Editing a minibinder against a BsuPI domain-containing protein

The target was the intracellular proteinase inhibitor BsuPI domain-containing protein from Verrucomicrobiota.

Target sequence: MQRLLKHAHMKIRTALVLALFVTSSALAQSPSPARSFFSRILHPFGRSSHKAPKYHDSRLRGLLLELEVPGGAVRLSEVRQLHVKARLVNLGAYPVSLDFPTSQRIDIQLLNANGQVLNRWSENRAFGEEQGTLLVNPHEQILYDETIATRELQPAKVYTVEVFYPKYPELRARQKFMTAP

Starting binder, 64 residues: MEEPVSLRDPNGAEIRLGDPDDFEDPEWLRQWLAKLEQYRDSQPEAYRLYAGRIEAALARLEAA

Here is the predicted structure of the unmutated complex.
Amino acid sequence: MQRLLKHAHMKIRTALVLALFVTSSALAQSPSPARSFFSRILHPFGRSSHKAPKYHDSRLRGLLLELEVPGGAVRLSEVRQLHVKARLVNLGAYPVSLDFPTSQRIDIQLLNANGQVLNRWSENRAFGEEQGTLLVNPHEQILYDETIATRELQPAKVYTVEVFYPKYPELRARQKFMTAP
Amino acid sequence: MEEPVSLRDPNGAEIRLGDPDDFEDPEWLRQWLAKLEQYRDSQPEAYRLYAGRIEAALARLEAA
């Protein structure tokens, strides 16, 4: 069995690396009773695909952006900030290099049923002027844990939260959610 | 198995880095090492740990 793991080194070590990263939140964490965002990311976000989409921009080949919001209907009297978790992972065999003109990477927006933007996470944020490069090697993950204000939302409605990279607009993910009555 | 390494990007997002021993292409490892330089000053402990792992992986590939 272990000799077989050696002969399939790239494939099997790739799977083990992903499993190790599930446990590796230990570097950034103390033992905590709260469930970590990472254990949810390593399993599908419900319906999330384990295959990268096909992009027109060939620089994005292999990347998968996923997002998760808390389950259940959102009760606006209790939730003034919606937690949005996102994961960019490289499922491909080659490194992907992304260049950015500022320190901004992602943006988040809330949309109504008509697709109109009601709120944007970057709205009152300042980003540094530093250019940067994000290199995402195979199996590497980039994890975001952000909040977006719910002040524009009304009860008993369906909304969409969307996470995207403004510099690479095909890198986006959407999730519908409902507000409680 | 080695303990995983994480970095923070400028926005504060966590970057969970891969295991250099999973890759057998020296050009990938060199590109990785070059891009890691942007973290040398801001996150020197993580930089040194991960760069050391990349360099060890490169040394094993070049000796073989």

All structures and binding effects described here were predicted by computation, and none was measured.

The first round made two binder edits, Asn11→Arg/Trp32→Gly. Asn11, in a loop, had hydrogen-bonded to the backbone of target Ser103 and touched Gln104 and Arg105. Trp32, in the first helix, had rested against target Asn137 and Glu140, hydrogen-bonding to the latter. In the presence of both edits, predicted binding was enhanced, and this became the working design. The binder shifted, and its Pro10 lost contact with target Arg105. Arg11 lay against target Ser103, close to the like-charged Arg105, while Gly32 only grazed target Leu135. These contacts did not explain the gain, and neither edit could be credited alone.

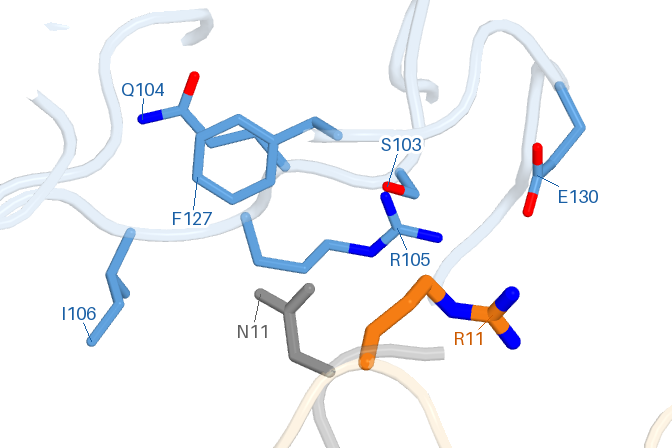
Asn11→Arg near target Ser103, Gln104 and Arg105, with the old side chain in gray, the new one in orange and target residues in blue. Each close-up shows one of several predicted models, with close polar atoms joined by dashes; only those that persist from model to model count as bonds in the text.

Next came Gln31→His, at a helix position that had just brushed target Leu135. Given this edit, the model expected diminished binding, and Gln31 stayed. The histidine did pack against Leu135, but in a different binding pose, so the closer contact may have come at the expense of fit elsewhere.

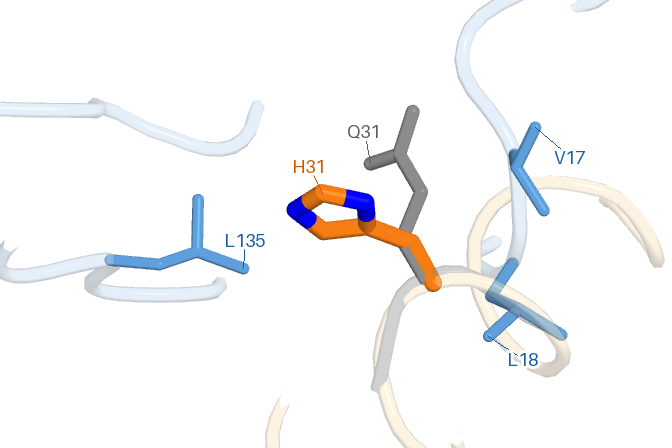
Gln31→His with target Val17, Leu18 and Leu135.

The third round tried Pro4→Trp, in a loop with no lasting contact with the target. Taken on its own, the edit appeared to disfavor binding in the model and was dropped. The pose changed, yet tryptophan found no stable partner either, leaving the loss unexplained by contacts at this position.

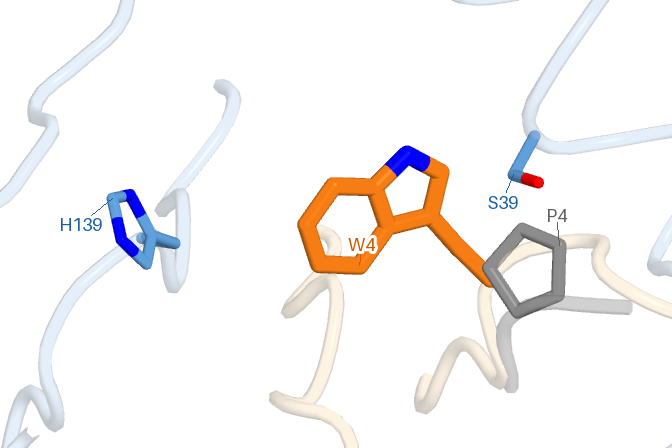
Pro4→Trp with target Ser39 and His139.

Trp28→Leu replaced a helix residue that had lain against Tyr94 and Pro95 in a target loop. With leucine present, predicted binding fell sharply, and Trp28 was kept. The model could no longer place the binder reliably. A broad aromatic ring stacks well against tyrosine and proline, and the smaller leucine probably could not cover the same surface.

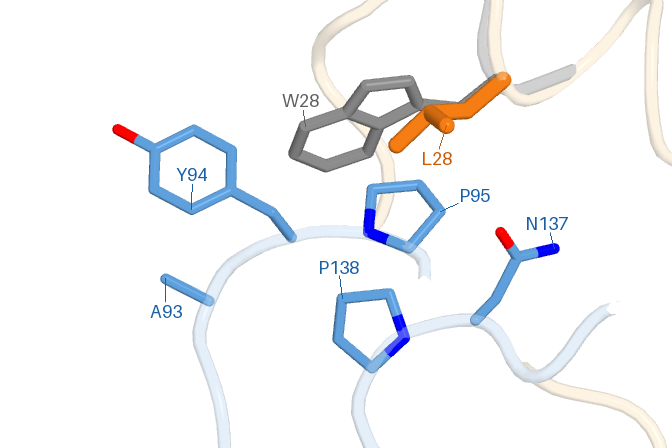
Trp28→Leu beside target Tyr94 and Pro95.

Ala13→Leu enlarged a residue on the binder's second strand that had nestled against target Tyr144. Given the edit, the model expected much weaker binding, so it was discarded. No dependable pose emerged. Leucine is more hydrophobic than alanine, but the space beside Tyr144 may have had room for little more than a methyl group.

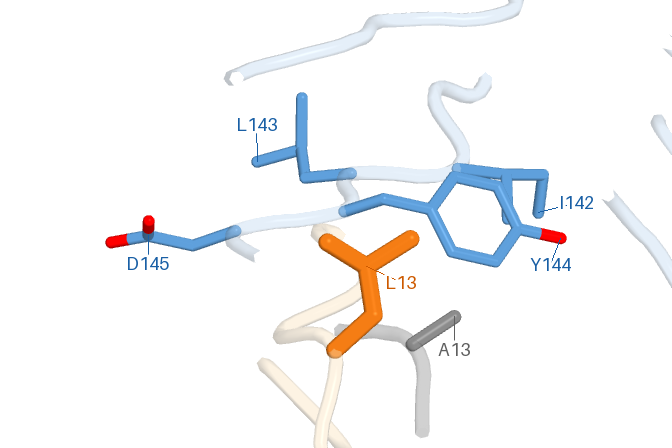
Ala13→Leu near target Ile142, Leu143 and Tyr144.

Along the same strand came Arg16→Asn. The arginine had formed a backbone-to-backbone hydrogen bond with target Gln141 and also packed against it. By itself, the edit strongly disfavored predicted binding and was not retained. The binder's placement became uncertain. Asparagine has the same backbone bonding groups, but it is shorter and less inclined to form a strand, so it may have undermined both the packing and the strand pairing.

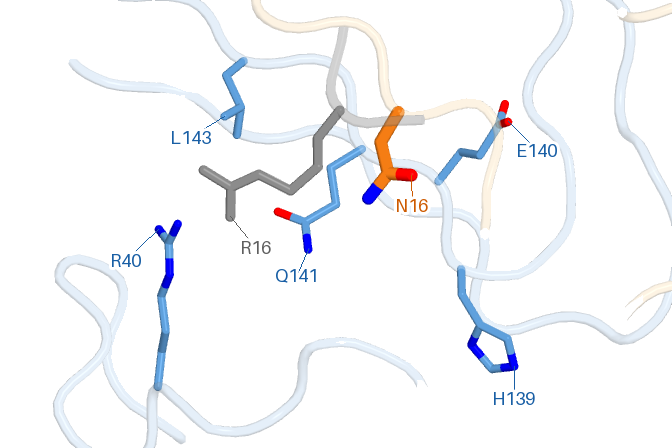
Arg16→Asn near target Glu140, Gln141 and Leu143.

Round seven returned to the binder's fourth residue with Pro4→Ile, where proline had no persistent target partner. In the presence of isoleucine, computed binding was greatly diminished, and Pro4 remained. The model settled on no trustworthy pose. Since both replacements had done harm, proline's rigid backbone may have helped shape the binder itself, though the contacts offered no evidence for this.

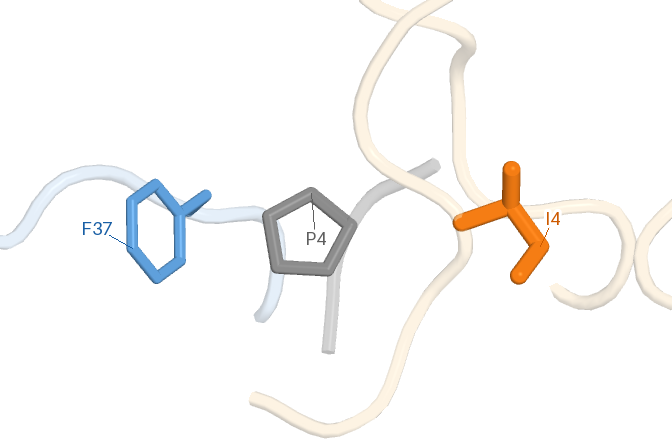
Pro4→Ile with target Phe37.

Arg11→Gly removed the side chain that had touched target Ser103 and sat near the positive charge of target Arg105. Given glycine, the model expected essentially unaltered binding, and the working design kept Arg11. In a shifted pose, Gly11 only skimmed target Ser103, Arg105 and Tyr144. Binder Asp9 gained a salt bridge to Arg105, while binder Arg16 lost its packing against target Gln141. These changes may have offset one another, and arginine seemed dispensable at position 11.

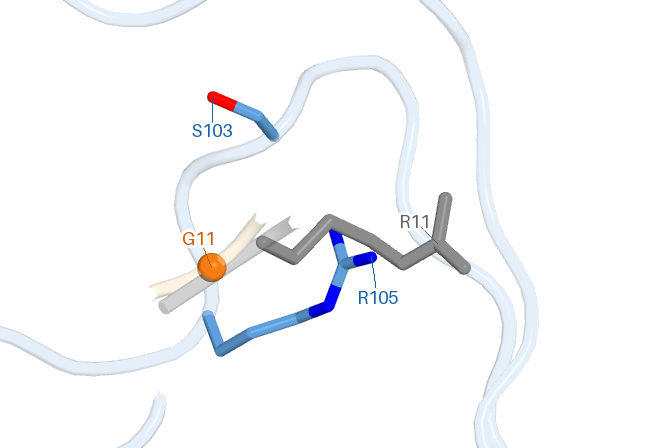
Arg11→Gly near target Ser103 and Arg105.

Arg11→Trp put a large ring in the same spot, where arginine had met target Ser103 beside Arg105. Taken alone, it appeared to disfavor modelled binding heavily and was set aside. No convincing pose was found. As flexible arginine and tiny glycine had both been tolerated, the likely difficulty was tryptophan's rigid bulk.

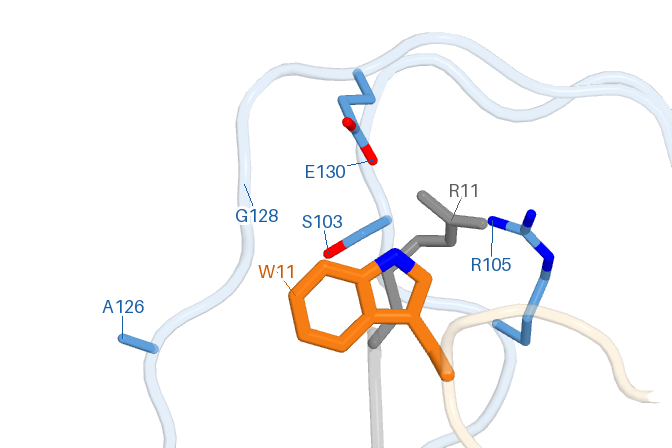
Arg11→Trp near target Ser103, Arg105 and Glu130.

Leu17→Pro changed a loop residue, just past the second strand, that had made only glancing contact with target Glu140. With proline present, predicted binding was diminished, so Leu17 stayed. The contact remained marginal, but the binder adopted a different pose. Proline restricts the backbone and lacks an amide hydrogen, which may have distorted the exit from the strand.

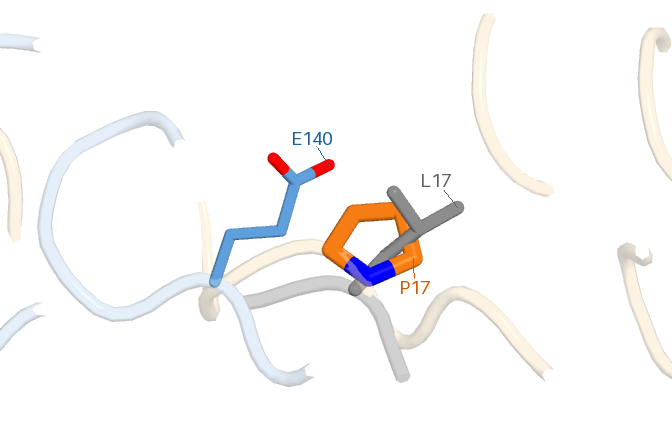
Leu17→Pro beside target Glu140.

Round eleven tested Phe23→Leu, in a loop where phenylalanine had leaned on target Asn137. Given this edit, the model expected greatly improved binding, and the variant became the working design. The pose shifted, with Leu23 contacting both Asn137 and Pro138 of the target, and binder Gln31 now packing against target Leu135. The smaller, branched side chain probably fitted this target loop better and let the helix settle closer.

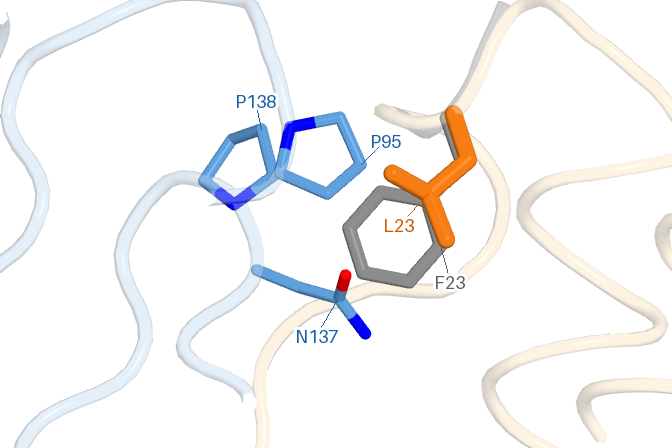
Phe23→Leu near target Pro95, Asn137 and Pro138.

Lys35→Arg preserved the positive charge at a helix position that had touched target Thr133 and Leu135. On its own, the edit appeared to favor predicted binding, and it was carried forward. Arg35 still packed against Leu135, and it added a hydrogen bond to that residue's backbone and a salt bridge to target Glu140. Arginine's longer reach and multiple hydrogen-bond donors probably allowed it to engage both partners at once.

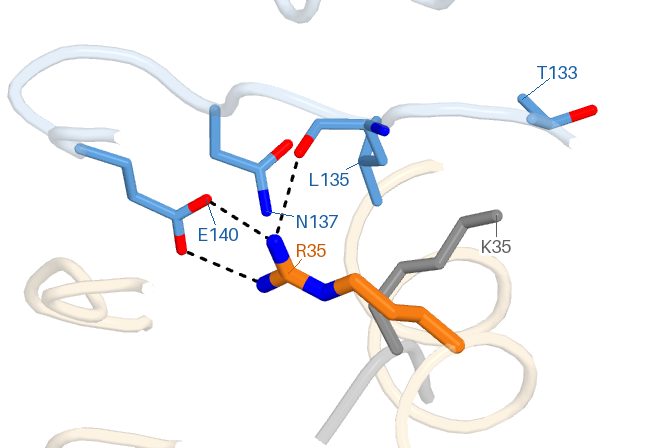
Lys35→Arg with target Thr133, Leu135 and Glu140.

Asp22→Thr removed a negative charge from a loop residue that had lightly touched target His139. In the presence of threonine, computed binding appeared about the same, and Asp22 was left in place. Thr22 had no consistent contact with the target, suggesting that the earlier touch had contributed little.

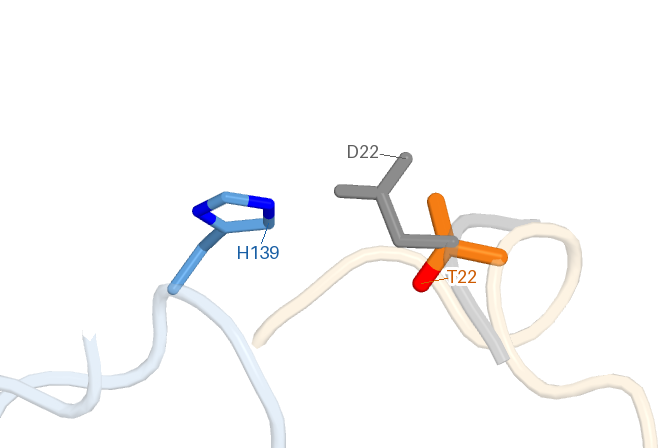
Asp22→Thr near target His139.

Gln31→Ile revisited the helix residue that by now rested firmly against target Leu135. Given isoleucine, the model expected far poorer binding, and the edit was rejected. The binder shifted, and Ile31 scarcely reached Leu135. Although a hydrophobic partner might seem ideal for leucine, the results with both histidine and isoleucine suggested that this site preferred glutamine's flexible, slender shape.

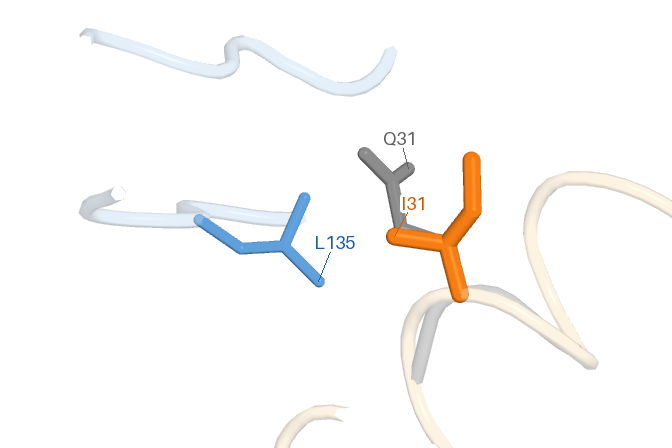
Gln31→Ile beside target Leu135.

Round fifteen combined Met1→Phe/Ile15→Tyr. Met1 had no regular contact with the target, while Ile15, on the second strand, had packed against target Ile142. Taken together, the edits strongly disfavored predicted binding, and neither was kept. Phe1 also found no steady partner. In a shifted pose, Tyr15 touched target Leu134 and Ile142 and hydrogen-bonded to the backbone of Leu135. Despite these added contacts, its bulk may have pushed the strand out of position, though an effect of Phe1 could not be excluded.

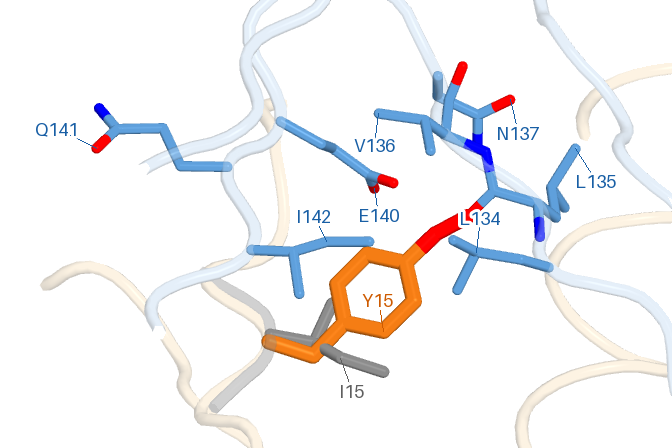
Ile15→Tyr near target Leu134, Leu135 and Ile142.

Ala13→Arg/Glu14→Gln changed two neighbors on that strand. Ala13 had sat against target Tyr144, and Glu14 had packed against target Leu143 while sharing a backbone hydrogen bond with it. In the presence of the pair, predicted binding was severely diminished, and the working design stood. The model could not position the binder with confidence. Crowding at position 13 would agree with the leucine result, but the two edits' effects could not be separated.

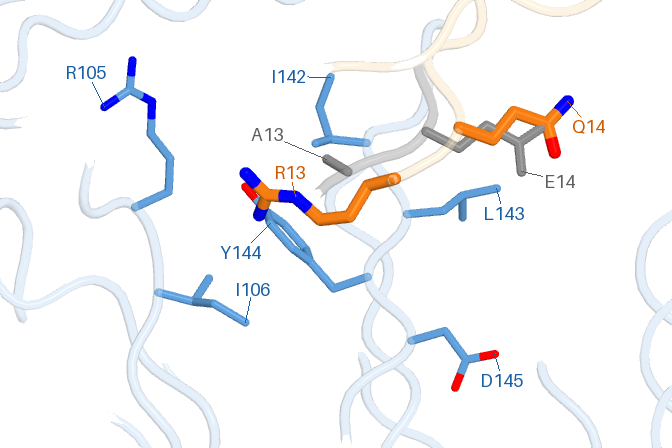
Ala13→Arg/Glu14→Gln near target Arg105, Leu143 and Tyr144.

The best design overall came from round twelve and carried Asn11→Arg/Phe23→Leu/Trp32→Gly/Lys35→Arg. It was predicted to bind far better than the starting binder, with a confidently modelled interface.

Final binder: MEEPVSLRDPRGAEIRLGDPDDLEDPEWLRQGLARLEQYRDSQPEAYRLYAGRIEAALARLEAA

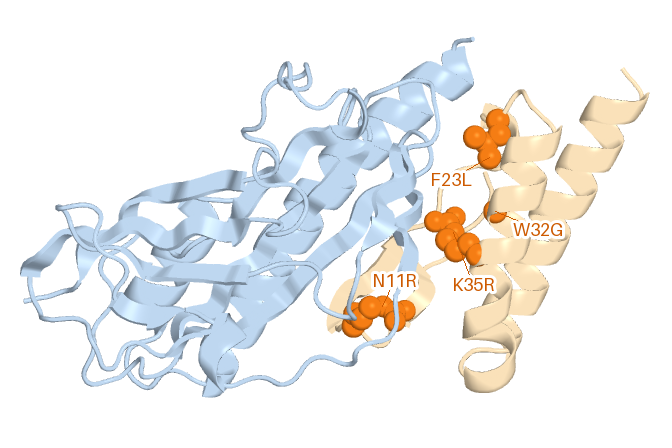
The whole final complex, with the target in pale blue, the binder in pale orange and the side chains that differ from the start as orange spheres.

For this target, the predictions favored a binder strand paired with the target strand running from Glu140 to Tyr144. Binder Glu14 and Arg16 made backbone hydrogen bonds to target Leu143 and Gln141, and the backbone of binder Gly18 bonded to target Glu140. The preferred side chains were a small alanine at position 13 against target Tyr144, a compact hydrophobic isoleucine at 15 against target Ile142, and a long arginine at 16.

Beside the strand, the predictions favored leucine at binder position 23 against target Asn137 and Pro138, and a broad aromatic ring at 28 over target Tyr94 and Pro95. They also favored flexible glutamine at 31 on target Leu135, and arginine at 35 linking Leu135 with Glu140. Position 11 accepted arginine or glycine, and position 22 aspartate or threonine. The changes to avoid, according to the model, were tryptophan at 11, more bulk at 13 and possibly 15, asparagine at 16, proline at 17, a smaller residue at 28, histidine or isoleucine at 31, and large hydrophobic replacements for Pro4.